# Designing a nanobody against a bacterial carrier protein

The target is a carrier domain-containing protein from Alphaproteobacteria, and the sequence used may represent just one domain.

Target sequence: MVGDGIDVETAVRGVLGDVLGLGDARTAALEPGTPLFGAMPELDSMAVAGLLTELEDRLGIIIDDDEVDGELLESFGALVAFAKAKVAKAA

Starting nanobody: QLQLVESGGGLVQAGGSMRLSCAASGSLAGYVVGWHRQAPGKQRELVAAIFGKLESYDDSVKGRFTISRDNTKNTVYLQMNSLKVEDTAVYYCARAHRSRPSELYWGQGTQVTVSS

The site is largely helical, combining the target's hydrophobic Phe37, Met46, Val48 and Val68 with polar Ser45 and acidic Asp44, Glu56 and Asp65. Numbering runs sequentially along each chain, not by an antibody scheme.

All structures and binding effects here are computed and would need confirming by experiment. Each round modifies the baseline, the best design so far.

## Round 1: G30S + G52L

The binder's Gly30 makes a backbone hydrogen bond to target Asp65, while its Gly52 grazes target Asp65 and Val68. What is G30S + G52L likely to do to binding?

Result: Likely enhance it, and both substitutions enter the baseline. Binder Leu52 packs against target Asp65 and Val68, and binder Pro101 against target Ala49 and Gly50. The added packing may outweigh the backbone hydrogen bonds lost at binder positions 30 and 53.

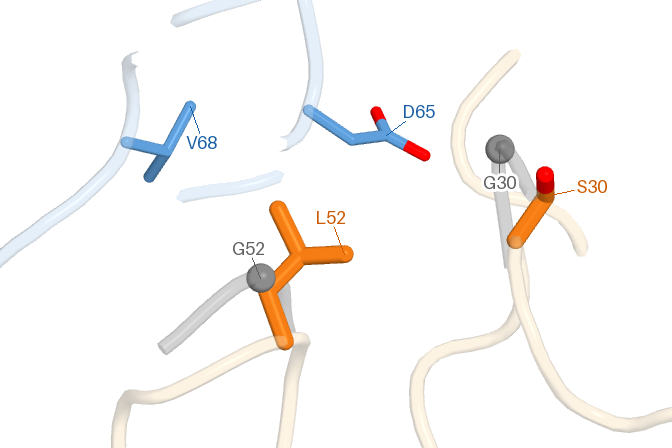
G30S + G52L near target Asp65 and Val68, with old side chains gray, new ones orange and target residues blue. In every panel, a dashed line is a polar contact in that particular model; some don't hold up in repeat predictions, and the text doesn't count them.

## Round 2: L54S + S56T

Binder Leu54 rests against target Phe37, Val48 and Asp69, while binder Ser56 hydrogen-bonds to target Ser45. Is binding predicted to improve with L54S + S56T?

Result: No, it is predicted to be far worse, with no reliable binding pose. Lost hydrophobic contact or crowding by threonine could be responsible.

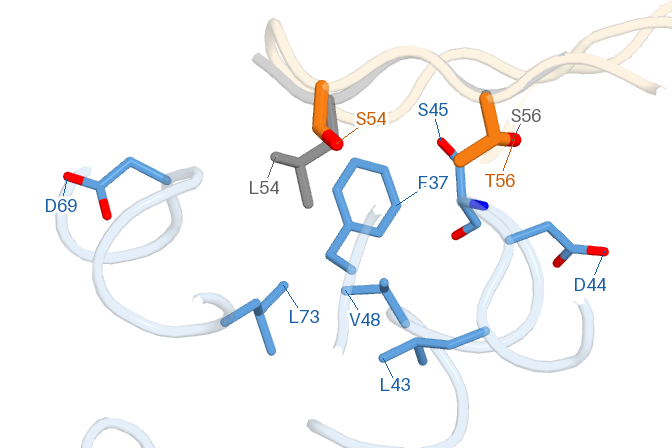
L54S + S56T overlaid on the baseline pose, near target Phe37, Ser45 and Val48.

## Round 3: L52G

Binder Leu52 lies against target Asp65 and Val68. Is L52G positive, negative or null for predicted affinity?

Result: Negative, most likely. Glycine only brushes target Asp65, although binder Ser30 gains a backbone hydrogen bond there. This reversal isolates the leucine's contribution, probably its packing.

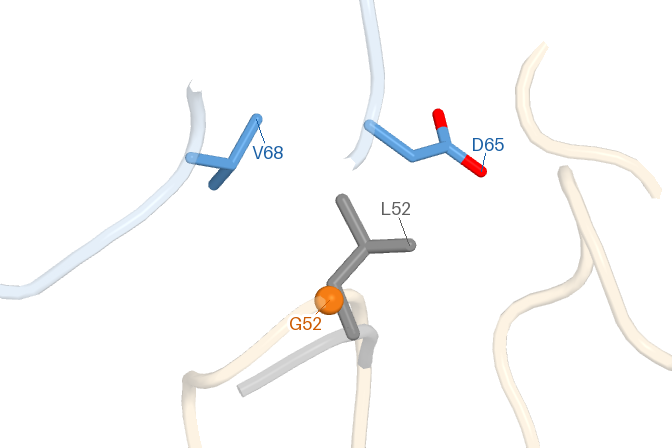
L52G beside target Asp65 and Val68.

## Round 4: V32I

Binder Val32 contacts target Met46. What is V32I likely to do to binding?

Result: Likely diminish it greatly. Isoleucine reaches target Ser45 and Ala49 as well as Met46, so lost contacts do not explain the drop. The space may be too tight for it.

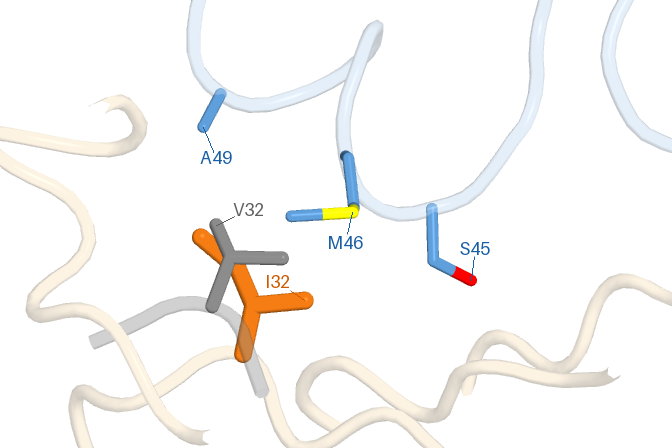
V32I beside target Ser45, Met46 and Ala49.

## Round 5: S56V

Besides hydrogen-bonding to target Ser45, binder Ser56 nestles against target Phe37 and Asp44. Should the nanobody be expected to bind better with S56V?

Result: No, much worse, and no dependable pose emerges. Valine lacks the hydroxyl and adds branching, which probably disrupts a snug polar contact.

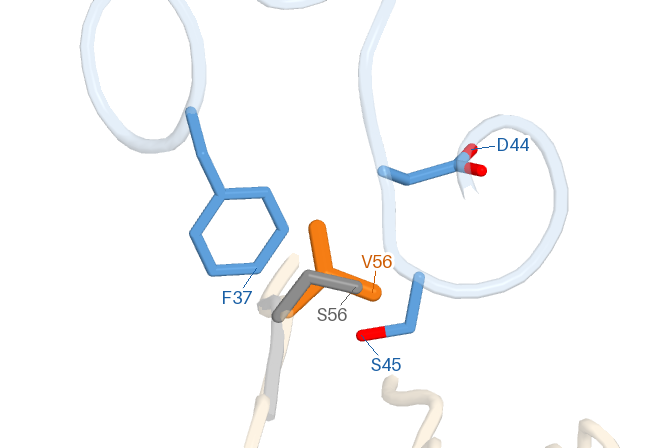
S56V overlaid on the baseline pose, near target Phe37, Asp44 and Ser45.

## Round 6: L52R + S99D

Binder Leu52 covers target Asp65 and Val68, while binder Ser99 scarcely reaches target Thr53. How does L52R + S99D rate for predicted affinity?

Result: Strongly negative, most likely, and the pose is uncertain. Arginine may spoil the packing, or aspartate may be repelled by the acidic site.

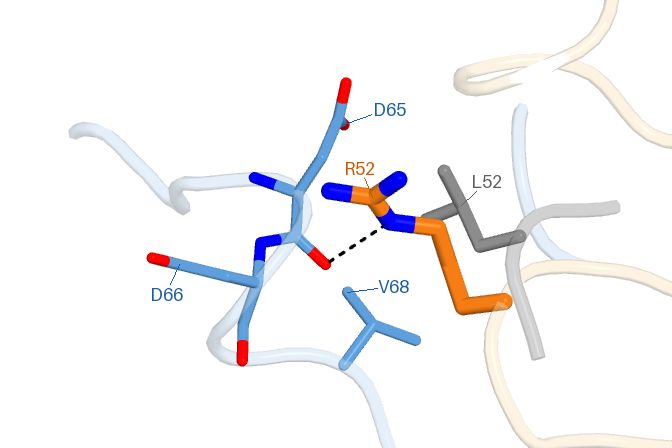
L52R near target Asp65, Asp66 and Val68.

## Round 7: L52I + R98G

Binder Leu52 touches target Asp65 and Val68, and binder Arg98 forms salt bridges with target Glu56 and Asp65. What is the likely effect of L52I + R98G?

Result: Predicted binding falls sharply, without a credible pose. Losing the salt bridges is a plausible cause, though isoleucine's different shape may contribute.

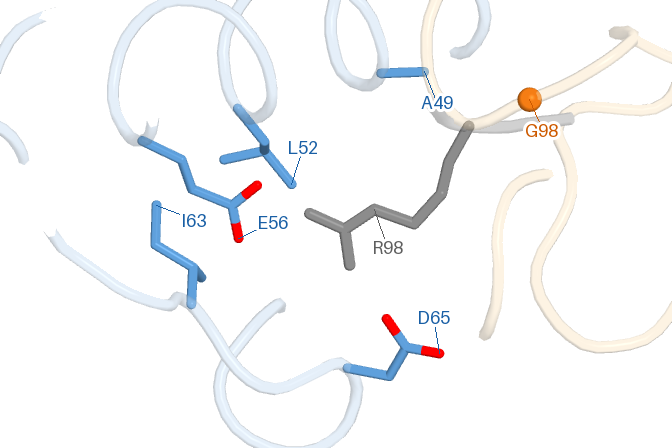
R98G overlaid on the baseline pose, near target Glu56, Ile63 and Asp65.

## Round 8: E55I

Binder Glu55 only skims target Phe37 and Ser45. Is the nanobody predicted to bind better with E55I?

Result: Yes, better, and Ile55 joins the baseline. The contacts are unchanged and do not explain the gain. Removing a negative charge near an acidic target may help.

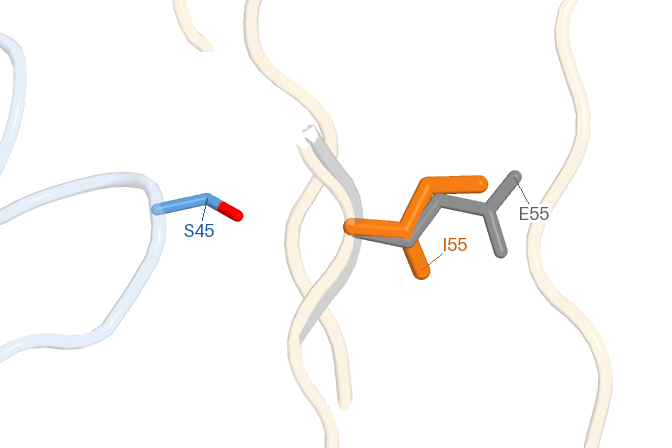
E55I near target Ser45.

## Round 9: S30G + I55T

In this baseline, binder Ser30 hydrogen-bonds to target Asp65, and binder Ile55 lightly touches target Phe37 and Ser45. Is S30G + I55T positive, negative or null for predicted affinity?

Result: Strongly negative, most likely. The hydrogen bond disappears, and binder Pro101 and Leu104 lose their packing against target Ala49 and Met46, respectively. The interface seems to loosen, but neither substitution can be blamed alone.

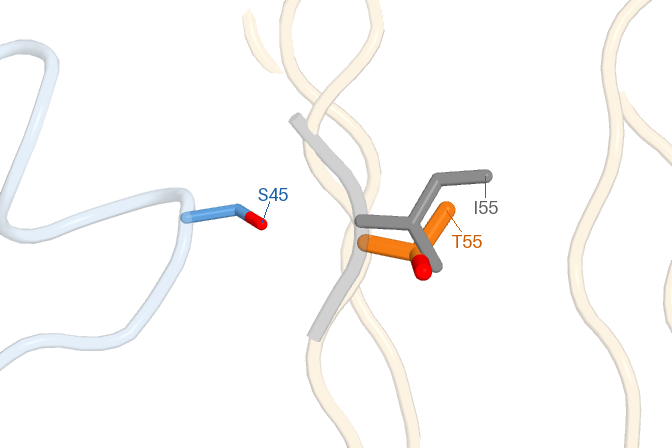
I55T near target Ser45.

## Round 10: L54S + S56Q

Binder Leu54 and Ser56 both contact target Phe37 and hydrogen-bond to target Ser45. What is L54S + S56Q likely to do to binding?

Result: Likely weaken it severely, leaving no trustworthy pose. Glutamine may be too long for serine's niche, while the leucine's hydrophobic surface is also removed.

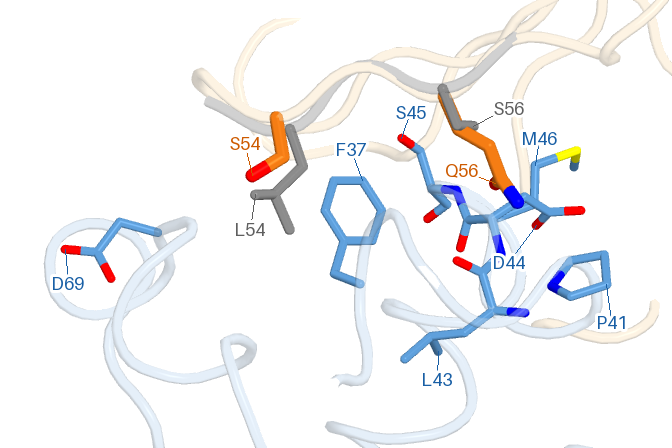
L54S + S56Q overlaid on the baseline pose, near target Phe37, Asp44 and Ser45.

## Round 11: F51L + S99R

Binder Phe51 sits against the target's Ser45, Val48, Ala49 and Leu52, and binder Ser99 grazes target Thr53. Is binding expected to improve with F51L + S99R?

Result: Yes, it is, and both substitutions are carried forward. Binder Leu51 keeps contact with target Val48 and Ala49. Binder Arg99 takes over Arg98's salt bridge to target Glu56 and hydrogen-bonds to the target's Ile63 backbone. Extra positive charge plausibly suits this patch, although neither substitution is tested alone.

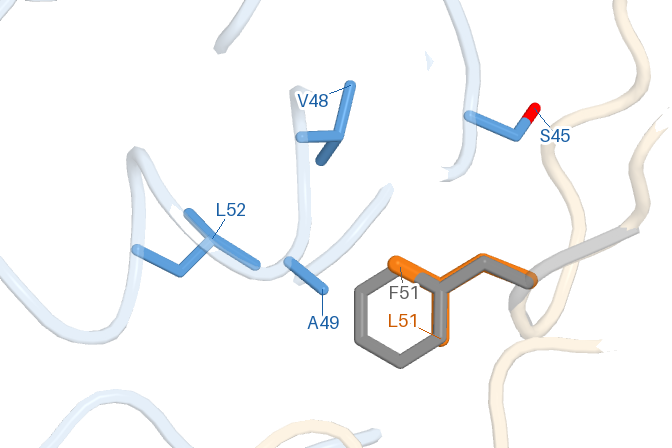
F51L beside target Ser45, Val48, Ala49 and Leu52.

## Round 12: L52S

Binder Leu52 still leans on target Asp65 and Val68. How does L52S rate for predicted affinity?

Result: Negative, most likely. Serine touches target Val68 and hydrogen-bonds to its backbone, but binder Leu46 loses its packing against target Asp44. The new bond apparently cannot replace leucine's bulk.

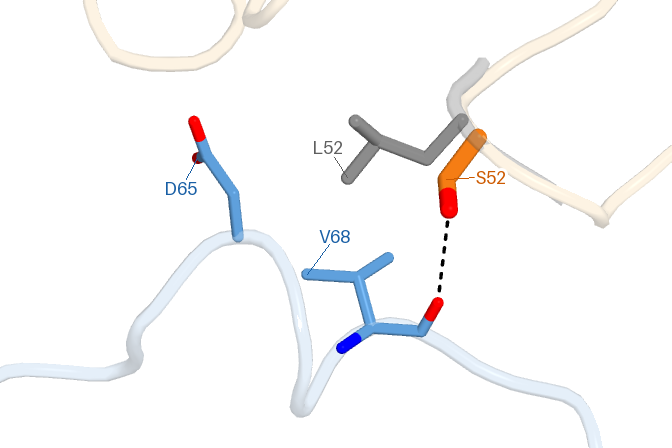
L52S beside target Asp65 and Val68.

## Round 13: S30G + R98V

Binder Ser30 and Arg98 both engage target Asp65, and the arginine also hydrogen-bonds to target Thr53 and Ile63. What is S30G + R98V likely to do to binding?

Result: Likely diminish it greatly, and the nanobody cannot be placed reliably. Removing both polar partners of target Asp65 may be the reason.

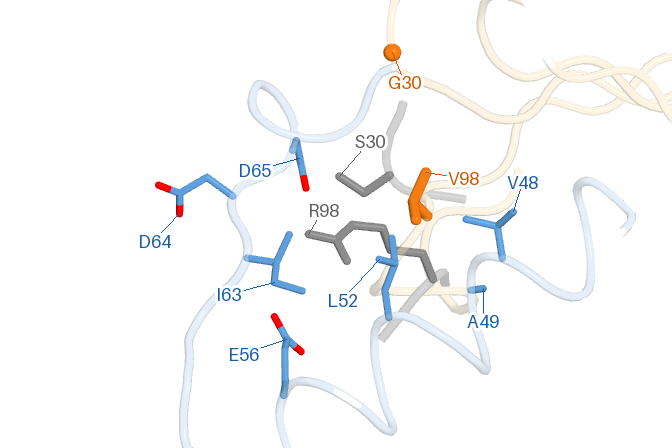
S30G + R98V near target Glu56, Ile63 and Asp65.

## Round 14: S56E + R99A

Binder Ser56 hydrogen-bonds to target Ser45, and binder Arg99 pairs with target Glu56. Is binding predicted to be better with S56E + R99A?

Result: No, far worse, with no convincing pose. Glutamate may be repelled by target Asp44, and alanine cannot form a salt bridge.

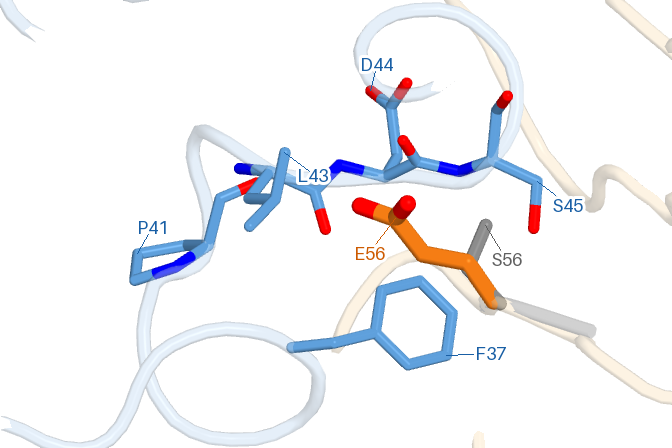
S56E overlaid on the baseline pose, near target Phe37, Asp44 and Ser45.

## Round 15: I50E + L51D

Binder Ile50 brushes target Ser45, while binder Leu51 rests on target Val48 and Ala49. Is I50E + L51D positive, negative or null for predicted affinity?

Result: Strongly negative, most likely. The pose shifts and binder Asp51 makes little contact. Binder Leu52 gains packing around target Gly70, but contacts with target Asp44, Met46 and Asp65 are lost elsewhere. Carboxylates probably fit poorly on a hydrophobic patch with acidic surroundings.

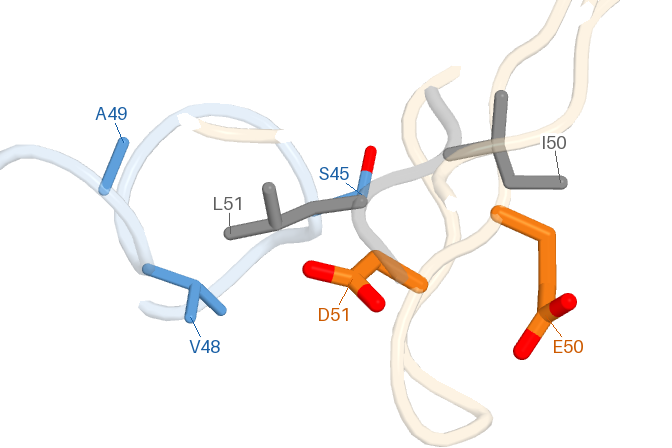
I50E + L51D near target Ser45, Val48 and Ala49.

## Round 16: S30N + R99I

Binder Ser30 hydrogen-bonds to target Asp65, and binder Arg99 engages target Glu56 and Ile63. What is the likely effect of S30N + R99I?

Result: Predicted binding drops steeply, and the pose is unresolved. Isoleucine removes the positive charge, and asparagine may not reproduce serine's bond; their effects cannot be separated.

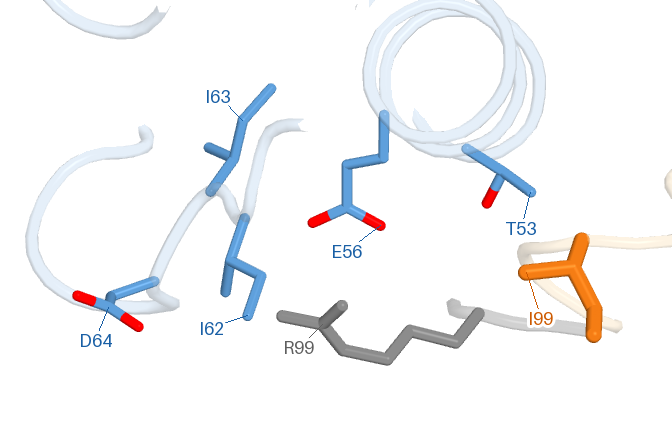
R99I overlaid on the baseline pose, near target Thr53, Glu56 and Ile63.

## What this target wants

The best design, from round 11, carries G30S + F51L + G52L + E55I + S99R. It has a confidently modelled interface and is predicted to bind far better than the starting nanobody.

Final sequence: QLQLVESGGGLVQAGGSMRLSCAASGSLASYVVGWHRQAPGKQRELVAAILLKLISYDDSVKGRFTISRDNTKNTVYLQMNSLKVEDTAVYYCARAHRRRPSELYWGQGTQVTVSS

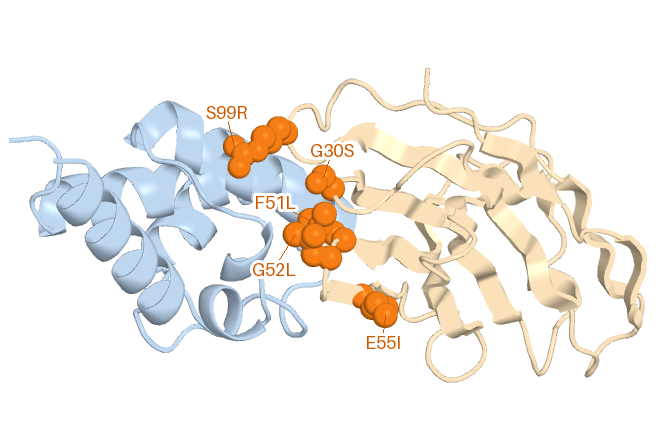
The final complex, with the target pale blue, the binder pale orange and substituted side chains as orange spheres.

The predictions favor a hydrophobic CDR2 surface, with binder leucines at 51, 52 and 54 covering target Phe37, Val48, Ala49 and Val68. Among these, only position 52 is tested alone, and leucine beats glycine and serine there. Alongside them, the binder's small, polar Ser56 is favored for hydrogen bonding to target Ser45. Isoleucine is preferred to glutamate at binder position 55, and valine to isoleucine at 32, next to target Met46.

At the target's acidic Glu56 and Asp65, the predictions favor the binder's CDR3 Arg98 and Arg99, supported by its Ser30, although this evidence comes from paired substitutions. They argue against adding acidic residues, removing those arginines, shrinking binder positions 52 and 54, or enlarging 32 and 56.